Biochemist: The target is an anti-sigma factor antagonist from Phycisphaerae: MNDRTPLKVTTSDHDGARVLHPQGEIGYQEAPEFRTFVRAAFDAKPRAVVVDLGGVAYMGTPGVATLVEGLQISKRVGIPLVVAAMNDRVRAIFEIARLHTVFKIAASVDEAVKP

The starting design is a 64-residue minibinder: SEEERYLERLLRILRLIEEFEEESARLPREEREEFREEFLRYAEEFGREFGEEVSRKLFRAFVQ

Co-folded model of the target and the binder:
Amino acid sequence: MNDRTPLKVTTSDHDGARVLHPQGEIGYQEAPEFRTFVRAAFDAKPRAVVVDLGGVAYMGTPGVATLVEGLQISKRVGIPLVVAAMNDRVRAIFEIARLHTVFKIAASVDEAVKP
Amino acid sequence: SEEERYLERLLRILRLIEEFEEESARLPREEREEFREEFLRYAEEFGREFGEEVSRKLFRAFVQ
Repeated sequence: MNDRTPLKVTTSDHDGARVLHPQGEIGYQEAPEFRTFVRAAFDAKPRAVVVDLGGVAYMGTPGVATLVEGLQISKRVGIPLVVAAMNDRVRAIFEIARLHTVFKIAASVDEAVKP
Repeated sequence: SEEERYLERLLRILRLIEEFEEESARLPREEREEFREEFLRYAEEFGREFGEEVSRKLFRAFVQ
């Protein structure tokens, strides 16, 4: 019964795009599992990888680093990475780090999965 | 490329902040403030390489 929400990650497929649905907080303790899901998504060689941030209330530095590492993988293997549905708190971090200029960002998963 | 170098520098800053958080959590509470101030001085050196405003804002966002 801690203050933190445990991380739960589910996946789905939409027309060849692989969608990750992390739910909870992505801090130091949660990031290794999140990283495993991100790497596995690219290993499946989908048309695109989408990270649905709609269920993510907080993202610490290891979570942000994992997304940046995902972007590096995306560019190396030629599979687009889209982040979707960020709340204002997570979006503010992206803007501070200028990630909004390098990531593909969608307001919703529905938009992110369009070819 | 310029983008690739930026992302690599950003990852170094994020990992540095992560290392700070890990080390701080292992310290007795009374030692954490001094450690935080020492880390802030170290982080200012990275400000020249990455942009002082960006580095300070990132540190402030994550180190509370």

Where does it sit?

Structural biologist: On a largely helical surface, where the target's Val64, Val68, Ile93, Ile96 and Leu99 form a hydrophobic patch, with charged Glu69 and Lys75 nearby and a loop running from Tyr58 to Gly60. The binder covers it with helices 1 and 3. All structures and binding outcomes here are computed, and none has been measured.

Biochemist: The first binder mutant has leucine in place of Tyr6, tyrosine in place of Glu8 and aspartate in place of Val54. Gain, loss or neutral?

Structural biologist: A large predicted loss, with no reliable placement on the target. In helix 1, Tyr6 normally hydrogen-bonds to the target's Ala97 backbone and rests against Arg98, while Glu8 grazes target Gln72. Val54 in helix 3 skims target Ile96 and Arg98. Losing the tyrosine or adding charge beside the patch could each be costly.

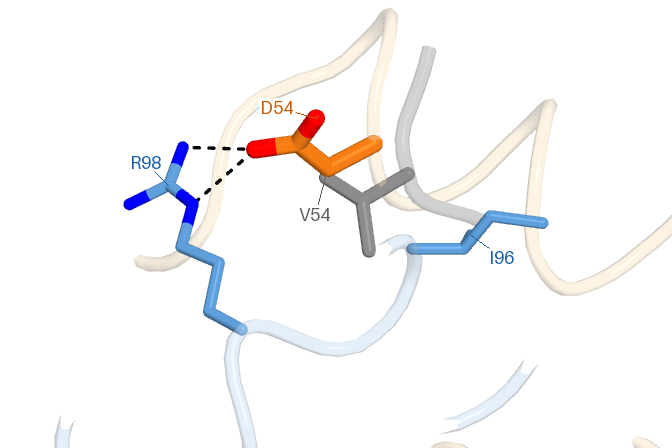
Aspartate (orange) in place of binder Val54 (gray), with target Ile96 and Arg98 (blue). Dashes in these pictures mark polar contacts in a single prediction; the text goes by what most predictions agree on, which may be fewer bonds.

Biochemist: I only want mutants that improve binding. Does phenylalanine in place of Leu7, with aspartate in place of Arg15, qualify?

Structural biologist: It doesn't; predicted binding goes down. Phe7 keeps leucine's contacts with target Val68 and Leu71 and reaches Val102, which binder Glu3 stops touching. Asp15 gives up a salt bridge to target Glu69 and may repel it, perhaps outweighing any extra packing.

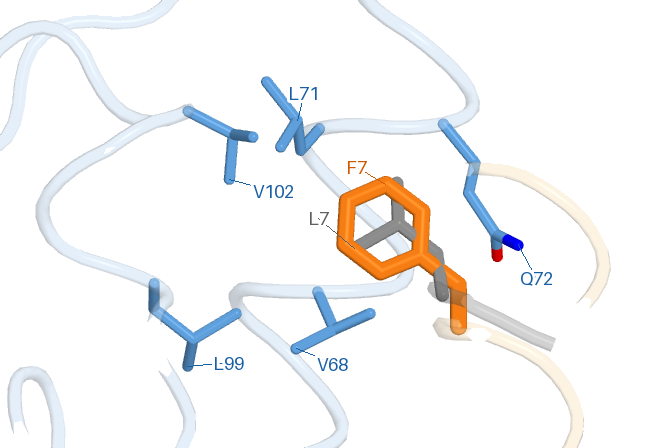
Phenylalanine in place of binder Leu7, with target Val68, Leu71 and Val102.

Biochemist: Does aspartate in place of Glu18, with tyrosine in place of Phe62, hurt or help?

Structural biologist: It helps in the prediction, and this becomes the running best. In helix 3, Tyr62 retains contacts with target Gly60, Thr61 and Ile93, adds Tyr58, and hydrogen-bonds to the Met59 backbone. Its hydroxyl plausibly satisfies that loop with little added bulk. The shorter Asp18, which trades target Tyr28 for Pro62, may also contribute.

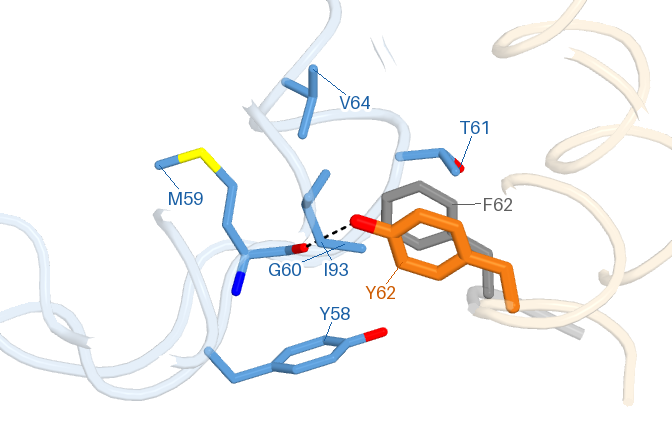
Tyrosine in place of binder Phe62, with target Tyr58, Met59, Gly60, Thr61 and Ile93.

Biochemist: Does leucine in place of Ile17, with phenylalanine in place of Tyr62, favour or disfavour binding?

Structural biologist: It disfavours modelled binding. Either side chain at binder position 17 meets target Thr61. Phe62 picks up target Val64 but loses Tyr58 and the bond to Met59, so the missing hydroxyl is the likelier cause.

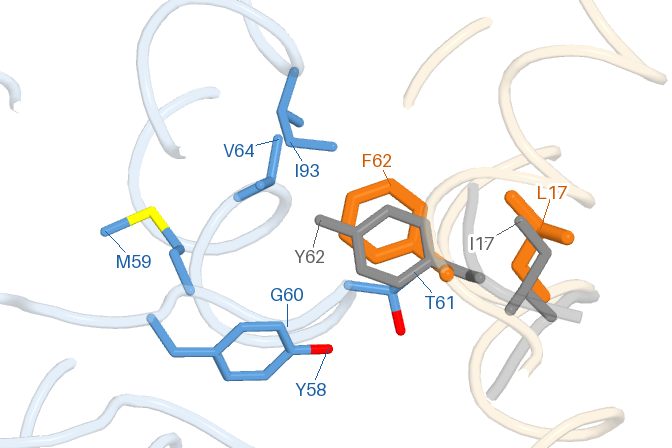
Phenylalanine in place of binder Tyr62 and leucine in place of Ile17, with target Tyr58, Met59 and Thr61.

Biochemist: How would you label valine in place of Leu10, with glutamate in place of Asp18?

Structural biologist: About neutral, as computed, so the running best stands. The smaller Val10 only brushes target Ala97 and Leu99, where leucine sits snugly, and binder Val54 loses target Arg98. Glu18 reaches target Tyr28 as well as Pro62. These changes may cancel, or each may matter little.

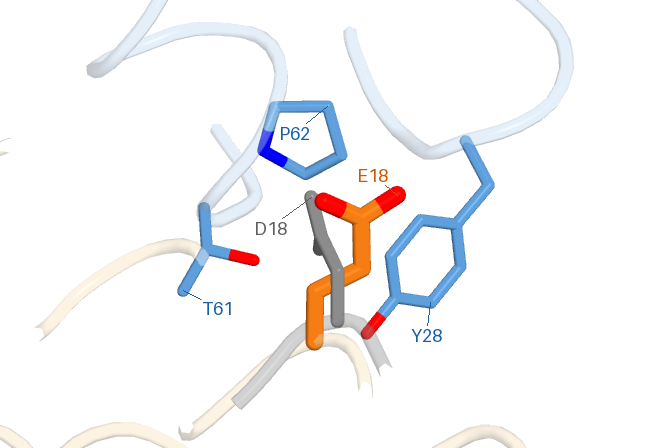
Glutamate in place of binder Asp18, with target Tyr28, Thr61 and Pro62.

Biochemist: Take arginine in place of Glu22, leucine in place of Phe50 and arginine in place of Lys57. Does that qualify as an improvement?

Structural biologist: It qualifies; predicted binding goes up, and all three mutations join the running best. The contacts don't explain why. Arg22 stays against target Tyr28 but loses a hydrogen bond to it, Arg57 lies against target Ile96 as lysine does, and position 50 in helix 2 has no lasting target contact either way.

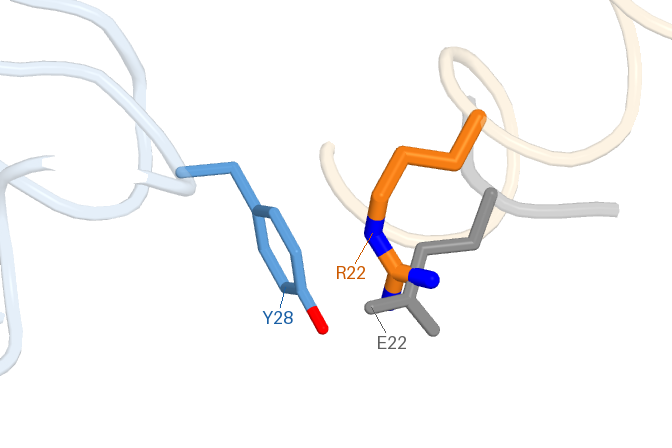
Arginine in place of binder Glu22, with target Tyr28.

Biochemist: Do glutamine in place of Glu3, glutamine in place of Leu7 and isoleucine in place of Val54 help or hurt?

Structural biologist: They hurt predicted binding badly, leaving no credible complex. In the running best, Glu3 forms a salt bridge with target Lys75, Leu7 covers target Val68 and Leu71, and Val54 touches target Arg98. Removing a charge pair while making a hydrophobic contact polar probably undermines the start of helix 1.

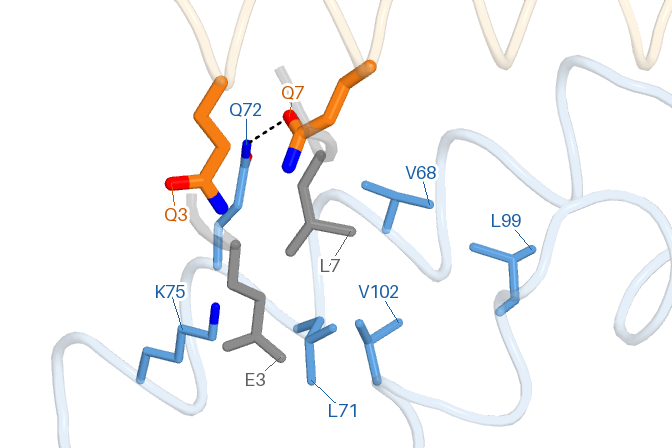
Glutamines in place of binder Leu7 and Glu3, with target Val68, Leu71, Lys75 and Val102.

Biochemist: Is binding favoured or disfavoured by tyrosine in place of Leu10 and isoleucine in place of Leu11?

Structural biologist: Strongly disfavoured in the model, which finds no dependable arrangement. Leu10 normally nestles against target Ala97 and Leu99, and Leu11 against target Ala65, Val68 and Glu69. A bulky ring or a branch near the backbone may fit poorly opposite those small alanines.

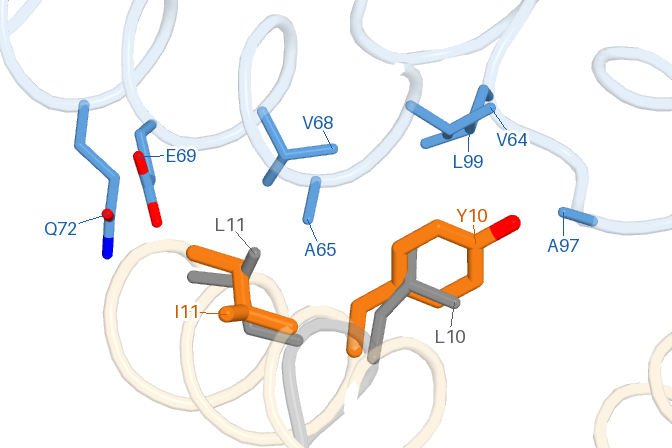
Isoleucine in place of binder Leu11 and tyrosine in place of Leu10, with target Ala65, Val68, Ala97 and Leu99.

Biochemist: Gain, loss or neutral for glutamine in place of Arg22, with phenylalanine in place of Tyr62?

Structural biologist: A predicted loss. Gln22 adds a hydrogen bond to target Tyr28, but Phe62 again forfeits target Tyr58 and the Met59 backbone. Both mutants that restore phenylalanine fall behind, which points to the hydroxyl, although neither changes it alone.

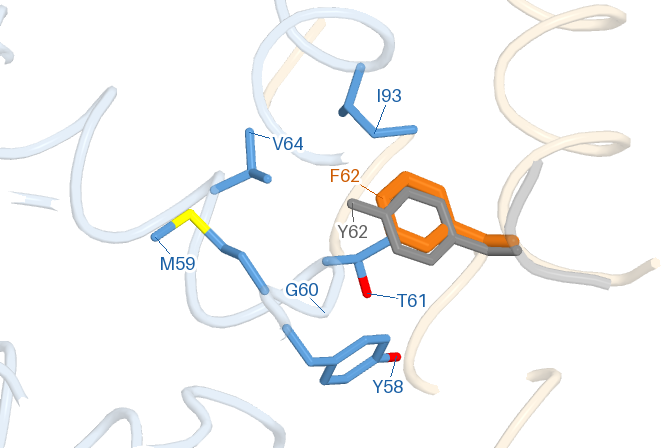
Phenylalanine in place of binder Tyr62, with target Tyr58, Met59 and Ile93.

Biochemist: Would asparagine in place of Leu11, histidine in place of Arg15 and tryptophan in place of Tyr62 make the cut?

Structural biologist: They wouldn't; expected binding drops sharply, and the binder's position becomes uncertain. The mutations put at risk Leu11's packing around target Val68, Arg15's salt bridge to target Glu69 and Tyr62's fit at the target loop. Their effects can't be separated.

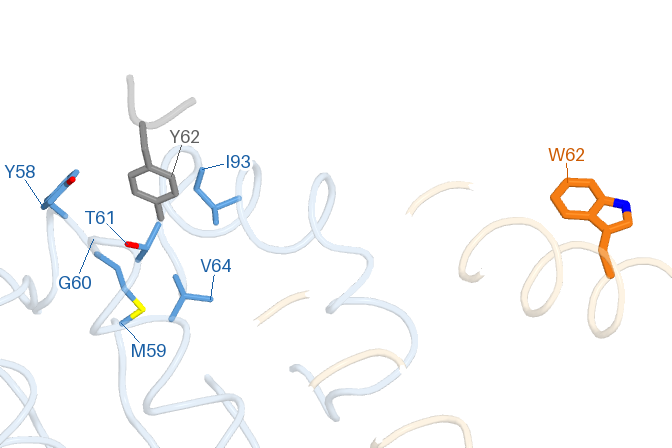
Tryptophan in place of binder Tyr62, laid onto the earlier design's pose, with target Tyr58, Met59 and Ile93.

Biochemist: Say whether leucine in place of Tyr6, with isoleucine in place of Glu21, hurts or helps.

Structural biologist: It hurts greatly in the prediction, and no convincing complex emerges. Glu21 only grazes target Thr61, whereas Tyr6 makes a hydrogen bond to the target's Ala97 backbone that leucine's side chain cannot. I suspect that loss, which the first mutant shares.

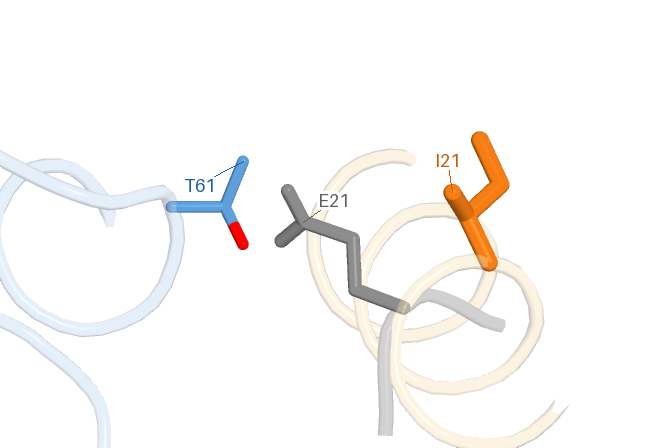
Isoleucine in place of binder Glu21, laid onto the earlier design's pose, with target Thr61.

Biochemist: Does lysine in place of Arg22, with tryptophan in place of Tyr62, favour binding or disfavour it?

Structural biologist: It strongly disfavours computed binding, for no reason evident in the contacts. Lys22 still meets target Tyr28, and Trp62 keeps all of tyrosine's partners, including the bond to target Met59, while adding Val64. The larger ring may fit awkwardly, or lysine may substitute poorly for arginine.

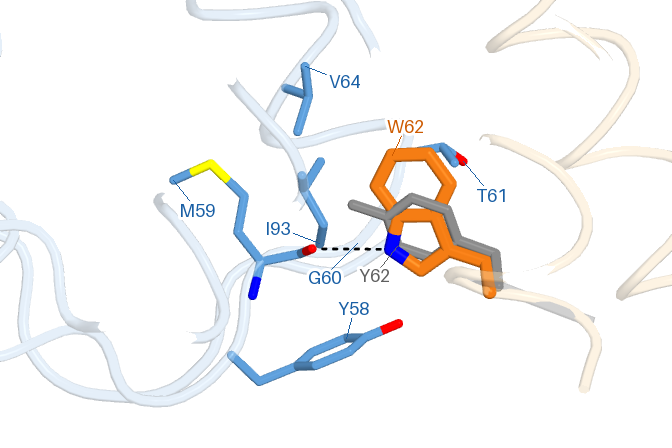
Tryptophan in place of binder Tyr62, with target Tyr58, Met59, Val64 and Ile93.

Biochemist: What label goes on asparagine in place of Leu7, with lysine in place of Tyr62?

Structural biologist: A large predicted loss, without a trustworthy bound structure. Asparagine is a poor chemical match for target Val68 and Leu71, which Leu7 covers, and lysine lacks the ring that Tyr62 lays against target Gly60 and Ile93. Both contact helices probably suffer.

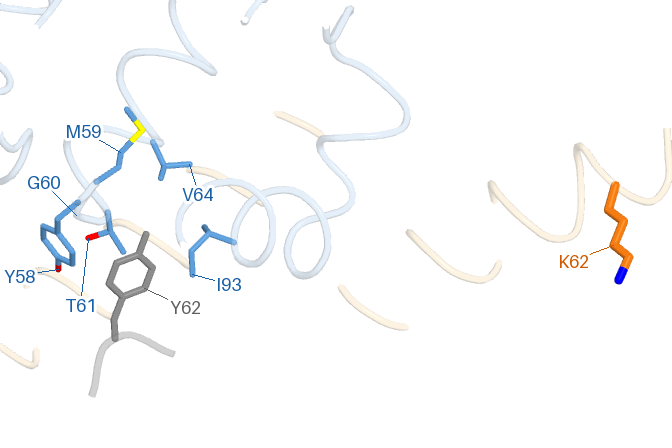
Lysine in place of binder Tyr62, laid onto the earlier design's pose, with target Met59, Gly60 and Ile93.

Biochemist: Does glutamate in place of Arg12, with valine in place of Ser55, earn a place?

Structural biologist: It does; predicted binding rises, making this the running best. Neither position, in helices 1 and 3 respectively, holds a steady contact with the target before or after. Better charge balance or packing within the binder is possible, but that is conjecture.

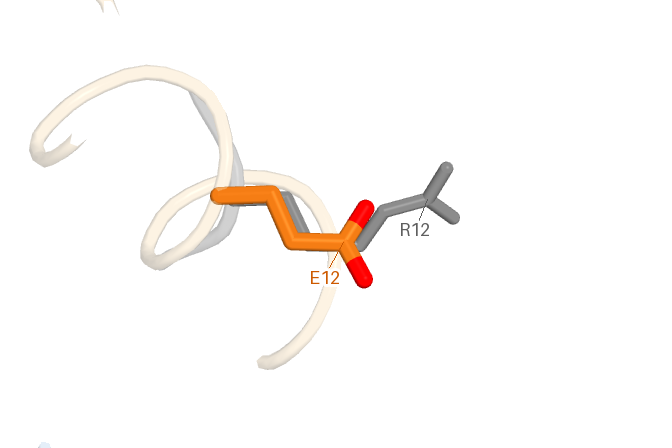
Glutamate in place of binder Arg12, with no target residue close enough to draw.

Biochemist: Does leucine in place of Ile17, with serine in place of Asp18, help or hurt?

Structural biologist: It hurts modelled binding. The positions still touch target Thr61 and Pro62 respectively, and binder Arg22 even gains a hydrogen bond to target Tyr28, so the contacts leave this unexplained. Both mutants carrying Leu17 do worse, hinting that isoleucine's shape matters.

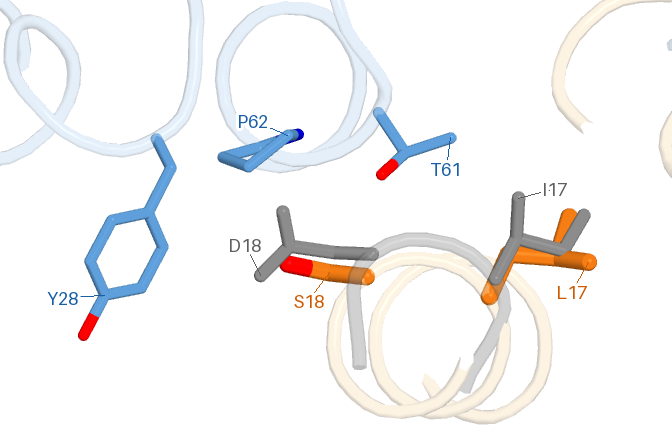
Serine in place of binder Asp18 and leucine in place of Ile17, with target Tyr28, Thr61 and Pro62.

Biochemist: Consider methionine in place of Tyr6, valine in place of Leu7 and leucine in place of Arg22. Favourable or unfavourable?

Structural biologist: Very unfavourable for predicted binding. Met6 loses tyrosine's hold on target Ala97 and Arg98, and Val7 touches target Gln72 instead of Val68, while Leu22 keeps target Tyr28. Binder Leu14 also loses its backbone hydrogen bond to target Thr61, and binder Tyr62 loses target Tyr58, suggesting that the disturbance spreads along the interface.

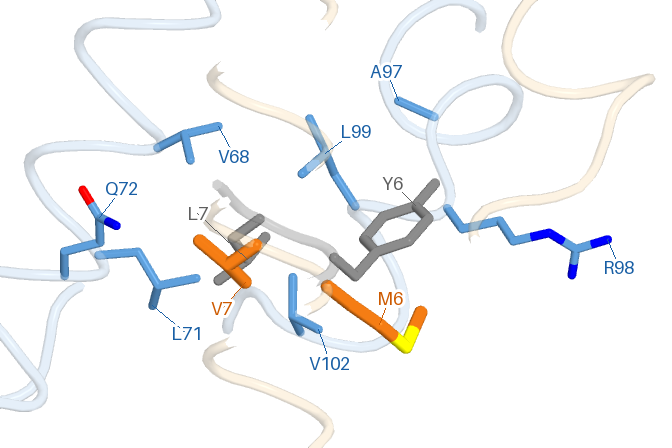
Valine in place of binder Leu7 and methionine in place of Tyr6, with target Val68, Gln72, Ala97 and Arg98.

Biochemist: And leucine in place of Glu8, with isoleucine in place of Leu14: gain, loss or neutral?

Structural biologist: A large computed loss. Position 8 only skims target Gln72 either way. Ile14 keeps touching target Thr61 and Val64 but loses Ala65 and the backbone hydrogen bond to Thr61. Branching close to the backbone may stop helix 1 from seating closely.

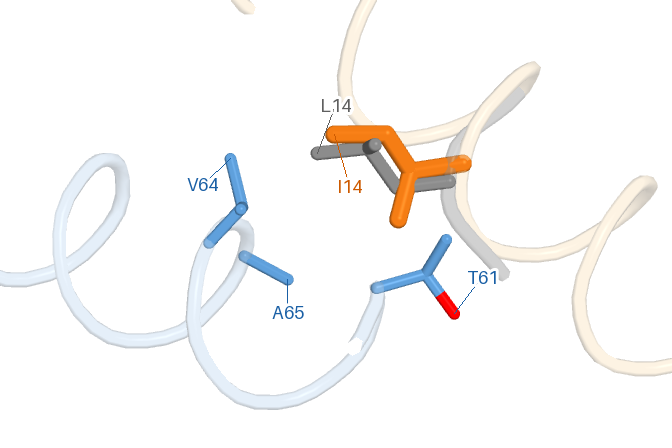
Isoleucine in place of binder Leu14, with target Thr61, Val64 and Ala65.

Biochemist: Which design is best overall?

Structural biologist: The one carrying Glu12, Asp18, Arg22, Leu50, Val55, Arg57 and Tyr62. Its predicted binding is far better than the starting design's, and its interface is modelled with confidence: SEEERYLERLLEILRLIDEFERESARLPREEREEFREEFLRYAEEFGRELGEEVVRRLFRAYVQ

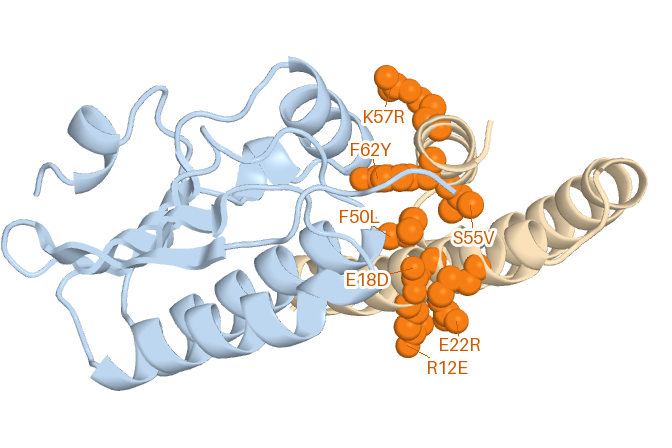
The final complex, with the target pale blue, the binder pale orange and side chains that differ from the start as orange spheres.

Biochemist: So what does this target want from a binder?

Structural biologist: The predictions favour leucines at binder positions 7, 10, 11 and 14, covering the target's Val64, Ala65, Val68, Ala97 and Leu99. They favour tyrosines at 6 and 62, pairing ring contacts with hydrogen bonds to the target backbone at Ala97 and Met59. Around that core, the best design sets Glu3 against target Lys75, Ile17 against target Thr61, Asp18 against target Pro62, Arg22 against target Tyr28, and Arg57 and Leu58 against target Ile96.

Since the mutations come in groups, advice on single positions is inference. Still, the predictions argue against polar residues at binder positions 7 and 11, branching near the backbone at 7, 11 and 14, a large ring at 10, and replacing either tyrosine, even with a residue that touches more of the target.